What a minibinder needs to fit a Sel1 repeat protein

A tryptophan on one of the target's helices is the landmark of this site. The target is a Sel1 repeat family protein from Eubacteriales, possibly just one domain of it, and a 73-residue minibinder lies against it. Every structure and change in binding here comes from a computer model, with nothing measured at the bench.

Target: MPYLKGLGVCQDFERAAFWTERAARHGDWDAQYNLGTFYEQGIGVTADLEQAKLWYQAAARQGHTLAQQKCEALFPDHSRETE

Starting binder: SDLDEIKEVLNEMLKELKIFLEDFKDDEELAEKFKNVANKVEKEDVTSEKEQIKLISLVTRLIIIIIEKIRKQ

The predicted pose of the binder on its target:
Amino acid sequence: MPYLKGLGVCQDFERAAFWTERAARHGDWDAQYNLGTFYEQGIGVTADLEQAKLWYQAAARQGHTLAQQKCEALFPDHSRETE
Amino acid sequence: SDLDEIKEVLNEMLKELKIFLEDFKDDEELAEKFKNVANKVEKEDVTSEKEQIKLISLVTRLIIIIIEKIRKQ
């Protein structure tokens, strides 16, 4: 299964990331959460935790519960500012 | 034309995801979720940007779920 990521499936994941970013820019919190995961795990994009943080935070600010949990898990220094 | 392109792209992604689903046949919840998303992409009349955005989010959620299961193996 991992070998399929290098042949044709990576191109489809790159397209998925492109369309997910478009949806996230329109304010869809599920898309923002998904895009954060794409950046966290390097799905369709080069892994980039700073980008993941920005998108998880955008979803979290809208009330997305799983994104809030991701922010607490990945960026604990910021959790002390919101009691 | 953009609407036709997005449905074509989503269907291609689902077709490739189905290959990975063969490794998880025992996961009935995943199989049902995949079937429901595929039906929505195929049958839904996507005439608005809001509907496109929802379909995008559903398919990309599946991608994440499947990749996470593969990596846990």

That tryptophan is the target's Trp19. The binder's first helix meets it and the target's Arg15 and Asp12, while the third runs from the target's His26, past Trp19 and Asn34, to Gln41. Each design is compared with the baseline, the best binder so far, and substitutions are always in the binder.

Design 1. We begin with F20V and I56Y, where Phe20 rests on the target's Leu4 and Val9, and Ile56 on its Trp19. The modelled interaction gets much weaker. Val20 only grazes target Val9, and although Tyr56 still meets Trp19, the binder's Ser57 and Thr60 lose their original hydrogen bonds. Lost packing, crowding or both could be responsible.

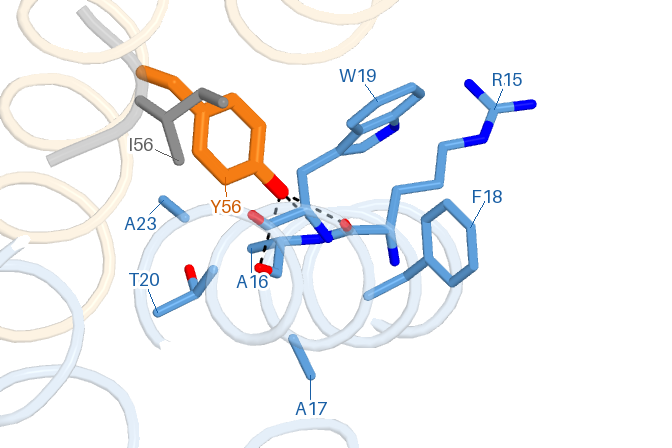
I56Y near the target's Trp19 and Thr20, with the old side chain gray, the new one orange and target residues blue. Here and below, any dashes link polar atoms that lie close in one sampled model; the discussion ignores those that don't recur across predictions.

Design 2. I56W enlarges the same neighbor of Trp19, and I64N replaces an isoleucine lying against the target's Asn34, Thr37 and Phe38. The calculation strongly disfavors the pair. The model cannot place the binder reliably, so we can only suspect excess bulk at 56 or lost hydrophobic surface at 64.

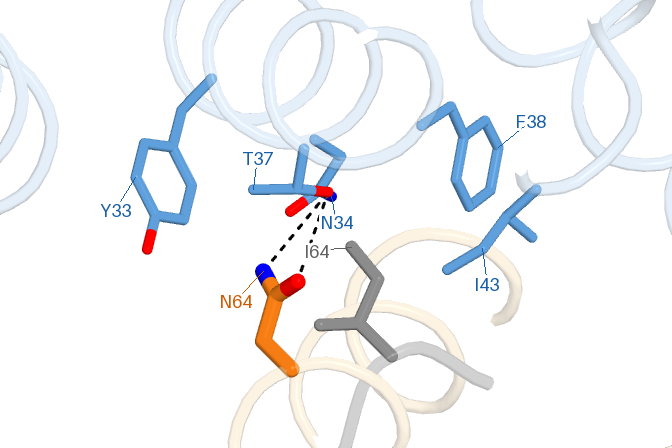
I64N beside target residues Asn34, Thr37 and Phe38.

Design 3. F20Y adds a hydroxyl to the ring touching the target's Leu4 and Val9, while E49S removes a glutamate hydrogen-bonded to its His26. Together they are predicted to be neutral, and the baseline stays. Tyr20 now leans on target Phe13, and Ser49 finds no lasting partner. The His26 bond appears dispensable.

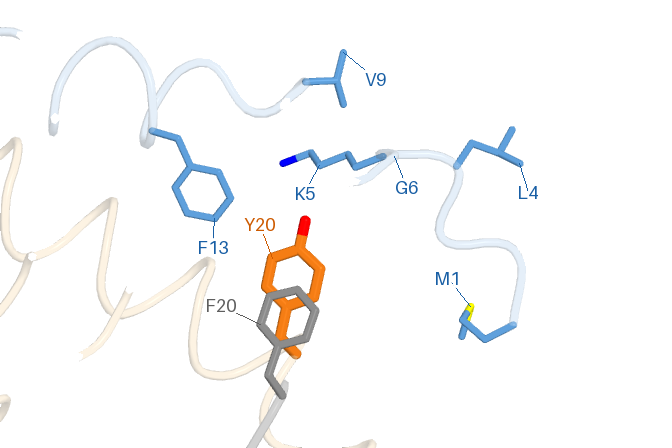
F20Y with the target's Leu4, Val9 and Phe13.

Design 4. Next come E12A and E68Q. Glu12 forms a salt bridge with target Arg15, and Glu68 a hydrogen bond with target Gln41. By the model, binding is about as likely as before, so neither is kept. Ala12 gives up the bridge, which apparently matters little, while the amide of Gln68 preserves the hydrogen bond without needing a charge.

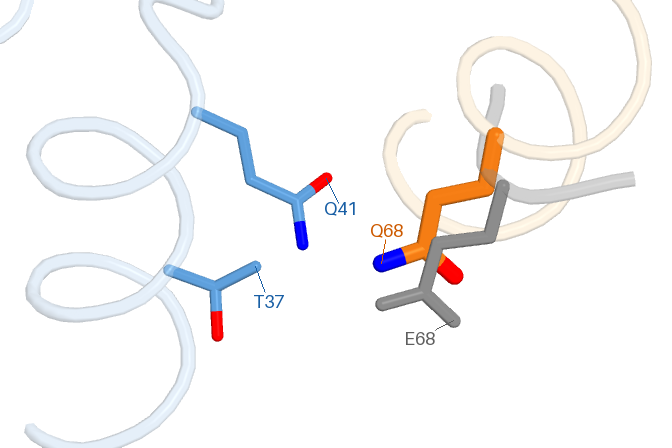
E68Q near the target's Thr37 and Gln41.

Design 5. I53H changes a residue nestled against the target's Ala23, His26 and Asp28, and S57R changes a serine hydrogen-bonded to that Asp28. This binder is far less likely to bind, by the model. Arg57 gains a salt bridge with target Asp30, but both positions lose Asp28. Charge pairing may not make up for a poor fit.

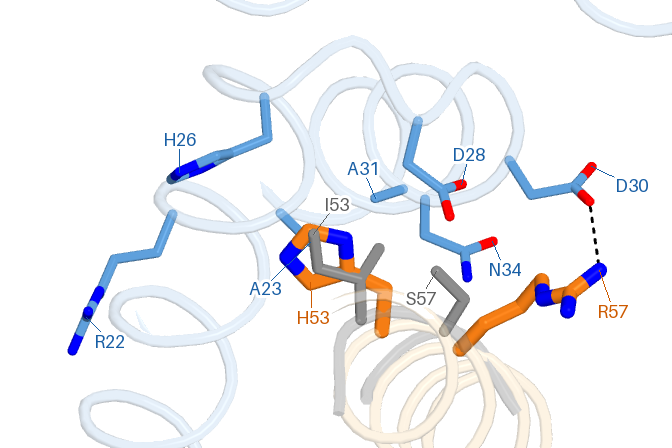
S57R and I53H among the target's Ala23, His26, Asp28 and Asp30.

Design 6. E16Q removes a negative charge close to the target's Asp12, and R71L replaces an arginine that hydrogen-bonds to target Gln41, backbone included. The modelled interaction weakens. Both new residues make only glancing contact. Leucine cannot supply those hydrogen bonds, which may outweigh any relief from charge repulsion.

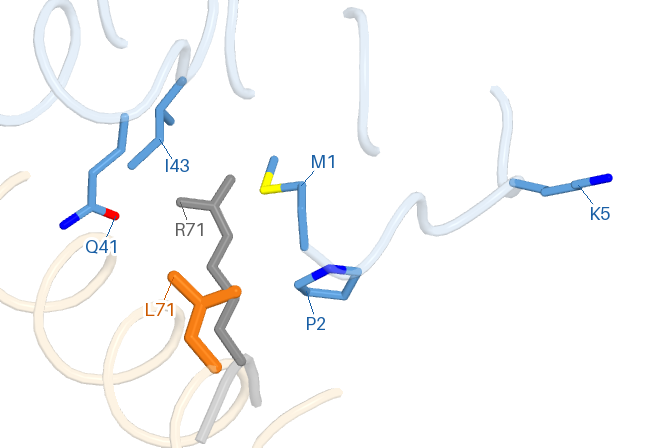
R71L near the target's Gln41 and Ile43.

Design 7. S57T adds a methyl group to the serine bonded to target Asp28, and I63L reshapes a contact with target Phe13. The predicted effect is deleterious. Leu63 reaches the target's Phe38 as well, but Thr57 presses on its Asp30 and drops the Asp28 bond. Perhaps even a methyl is awkward here.

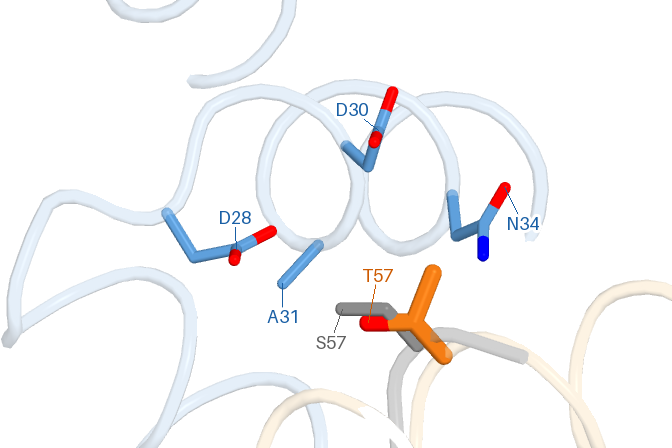
S57T beside target residues Asp28, Asp30 and Asn34.

Design 8. With F20I and I53L, we revisit the ring on the target's Leu4 and Val9 and the isoleucine on its Ala23, His26 and Asp28. The calculation disfavors this combination. Ile20 shifts to target Leu7, Leu53 retains only Ala23, and the binder's Glu49 leaves His26. Thinner packing at either position could explain it.

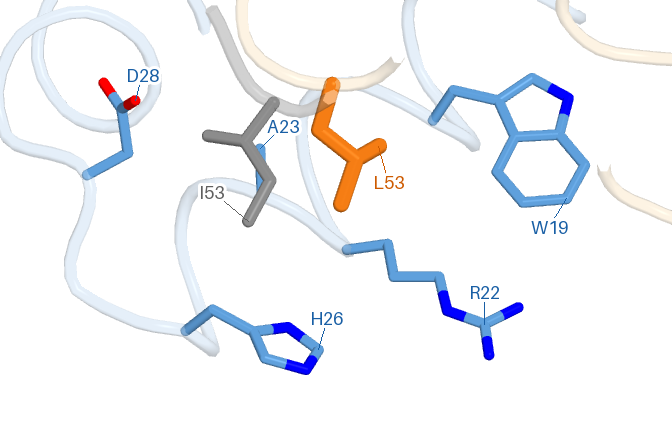
I53L with the target's Ala23, His26 and Asp28.

Design 9. R61S shortens a residue hydrogen-bonded to target Asn34, and I67V trims one touching the target's Phe13 and Ile43. The modelled interaction gets stronger, and this becomes the baseline. Both smaller residues keep those contacts, while the binder's Ile63 gains target Phe38. The helix may settle more comfortably, though we cannot credit either substitution alone.

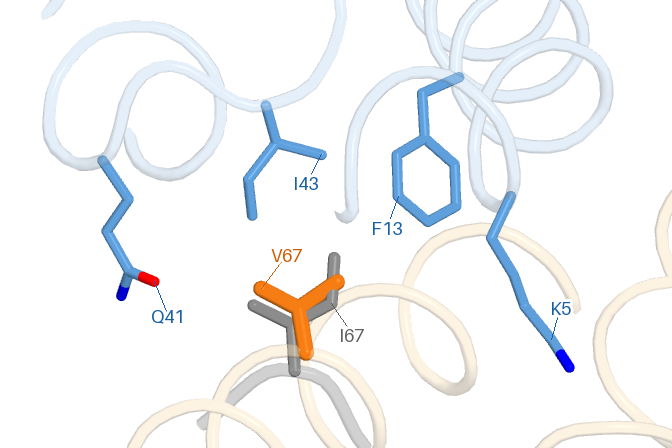
I67V near the target's Phe13 and Ile43.

Design 10. D2Y alters a position with no lasting target contact, and I64L moves the branch of the side chain on the target's Asn34, Thr37 and Phe38. The model finds binding less likely. Tyr2 reaches the target's Trp19 and Arg22, and Leu64 keeps all three partners. However, the binder's Ile63 loses Phe38, and its Glu68 and Arg71 each lose a bond to target Gln41, suggesting a disturbed third helix.

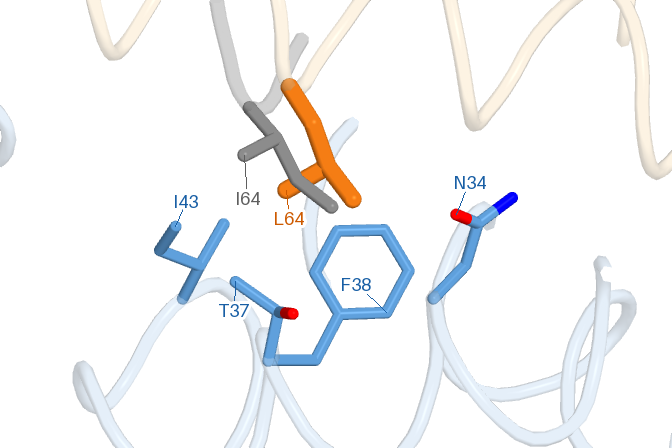
I64L against the target's Asn34, Thr37 and Phe38.

Design 11. Now I64L, at that same patch, is paired with I53L, at the target's Ala23, His26 and Asp28. The pair is predicted to be deleterious. Leu53 lets go of Asp28, and the binder's Ile63 and Glu68 again lose their links to target Phe38 and Gln41. That repetition casts suspicion on Leu64.

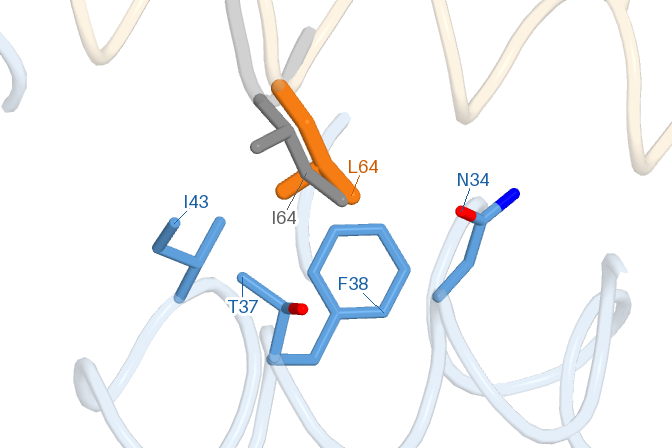
I64L with target residues Asn34, Phe38 and Ile43.

Design 12. Here I64L accompanies L17I, at a leucine that merely brushes target Phe13. The calculation prefers the baseline. Ile17 has no stable target contact, and the same two links to Phe38 and Gln41 disappear. With three different companions giving this pattern, isoleucine's shape probably matters at 64.

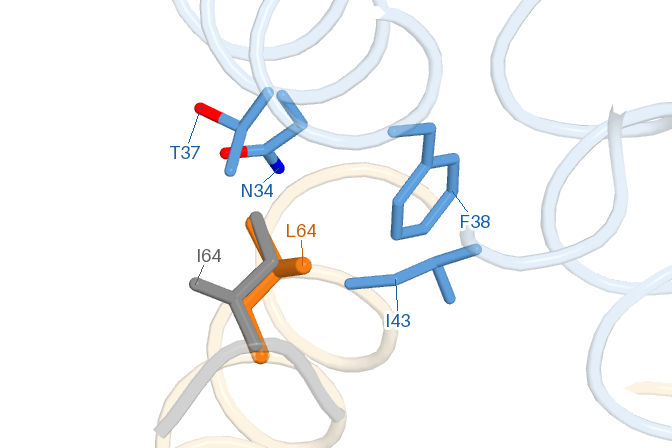
I64L beside the target's Thr37 and Phe38.

Design 13. E5L changes a glutamate skimming target Trp19, and M13F a methionine lying on the target's Asp12, Arg15 and Ala16. Predicted binding hardly moves, and the baseline stands. Leu5 makes no steady contact, while Phe13 keeps the methionine's partners and adds Trp19. There seems to be room for a ring, with no evident reward.

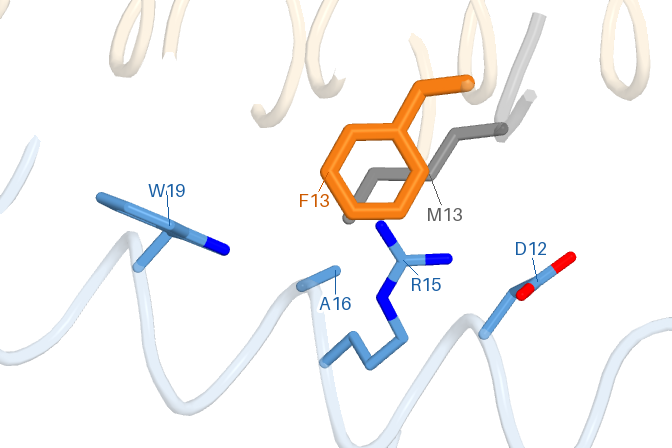
M13F among the target's Asp12, Arg15, Ala16 and Trp19.

Design 14. E12V removes the salt bridge to target Arg15, and I64M puts a flexible chain on the target's Asn34, Thr37 and Phe38. The modelled interaction weakens sharply. Val12 has no regular partner, Met64 trades Asn34 for target Ile43, and the neighboring links to Phe38 and Gln41 vanish again. Since design 4 tolerated losing the bridge, Met64 is the likelier cause.

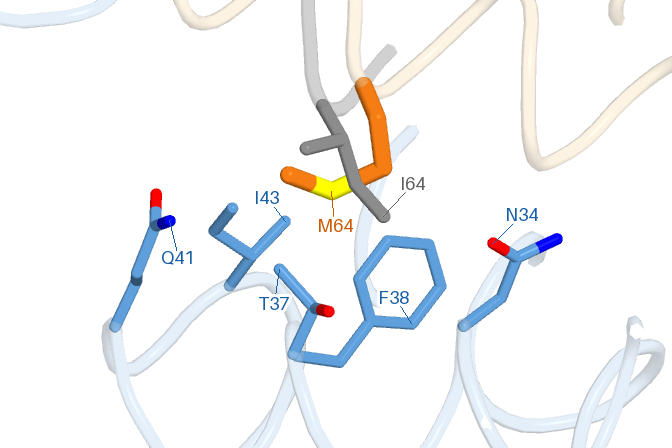
I64M near the target's Asn34, Phe38 and Ile43.

Design 15. I53T shrinks the residue on the target's Ala23, His26 and Asp28, while T60F replaces a threonine that hydrogen-bonds to its Asn34 and touches its Phe38. The prediction is strongly deleterious. The binder shifts, leaving Thr53 on target Ala31 and Phe60 on Phe38 and Ile43. The ring cannot make threonine's hydrogen bond and may force the move.

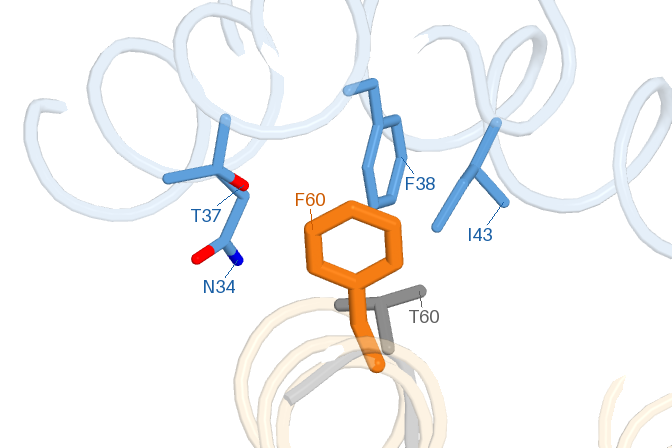
T60F near the target's Asn34, Phe38 and Ile43, with the old binder overlaid on the new pose.

Design 16. I56K brings a charge to the contact with target Trp19, and T60L removes the hydroxyl bonded to target Asn34. Binding becomes much less likely, by the model, and no trustworthy arrangement emerges. Plausibly lysine is too long and polar for one spot, and leucine too large and nonpolar for the other.

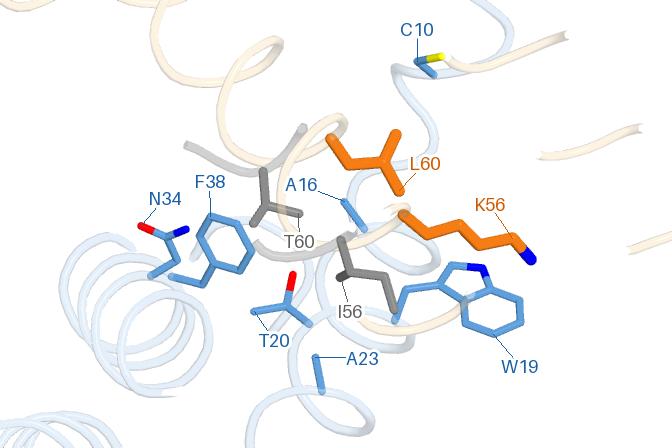
T60L and I56K with the target's Trp19, Asn34 and Phe38.

Design 17. E16I replaces the acid near target Asp12, and I56H the isoleucine on target Trp19. The calculation heavily disfavors them. Yet Ile16 lies against the target's Val9 and Asp12, and His56 keeps Trp19 while hydrogen-bonding to its Thr20 and Ala16 backbone. These contacts do not explain the loss, though every replacement for Ile56 has accompanied a large one.

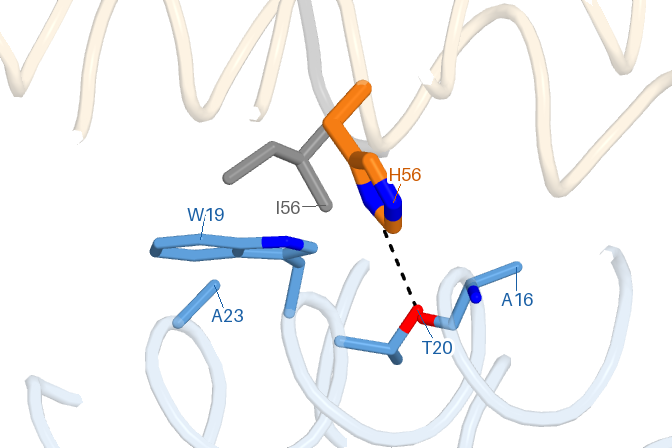
I56H beside the target's Ala16, Trp19 and Thr20.

Design 18. E12S shortens the partner of target Arg15, and S57E replaces a serine now bonded to the target's Asp28 and Ala31 backbone. The modelled interaction is far weaker. Ser12 barely reaches Arg15, while Glu57 loses both bonds and sits against target Asp30. Repulsion may contribute, but arginine and threonine also fared poorly here, pointing to size.

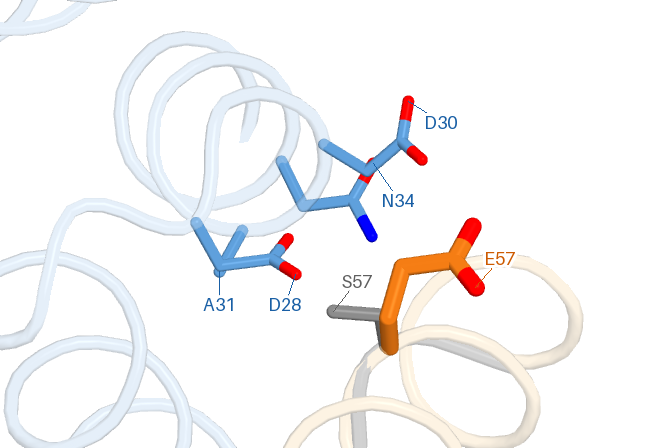
S57E near the target's Asp28, Asp30 and Ala31.

Design 19. M13L changes the methionine on the target's Asp12, Arg15 and Ala16, and I53L the isoleucine on its Ala23, His26 and Asp28. The pair is predicted to be beneficial and becomes the baseline. Leu13 exchanges Arg15 for target Phe13, while Leu53 lies on the target's Trp19, Arg22 and Ala23. The binder's Glu8 and Glu49 gain salt bridges to Arg15 and Arg22 respectively, although its Ser57 loses Asp28. Leu53 appeared in two weaker designs, so its value probably depends on its companions.

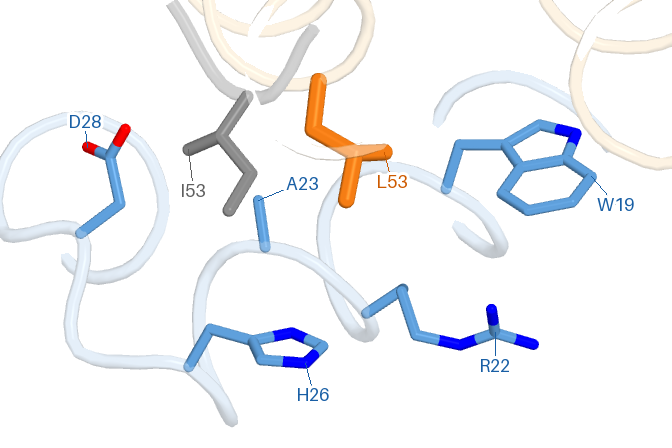
I53L with the target's Trp19, Arg22 and Ala23.

Design 19 is the best overall. Carrying M13L, I53L, R61S and I67V, it has a confidently modelled interface and is predicted to be far more likely to bind than the start.

Final binder: SDLDEIKEVLNELLKELKIFLEDFKDDEELAEKFKNVANKVEKEDVTSEKEQLKLISLVTSLIIIIVEKIRKQ

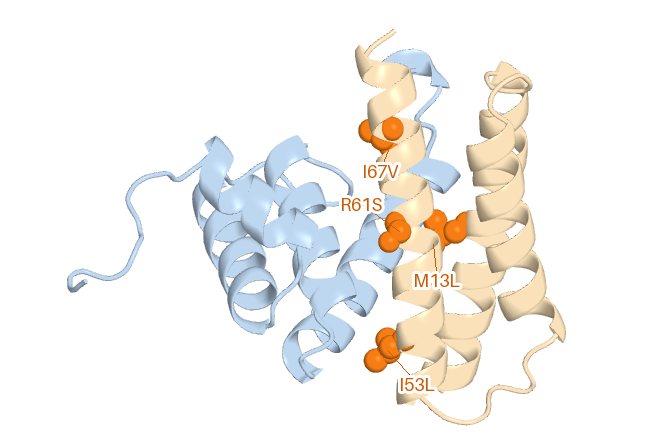
The final complex, with the target pale blue, the binder pale orange and side chains that differ from the start as orange spheres.

So what does this target want? Substitutions always came in pairs, so each preference is an inference. The predictions favor a closely fitting third helix, with Ile56 on the target's Trp19, Ile64 on its Thr37 and Phe38, and small polar Ser57, Thr60 and Ser61 along its Asn34. Val67 suits target Ile43, and Arg71 supplies a hydrogen bond to target Gln41. Leucines at binder positions 13 and 53 are favored together, and an aromatic ring seems safest at 20.

Binder acids complement the target's Arg15 and Arg22, though a single salt bridge can be expendable. The predictions argue against rings or charge at binder position 56, anything larger than serine at 57, bulky hydrophobes at 60, and even close relatives of isoleucine at 64.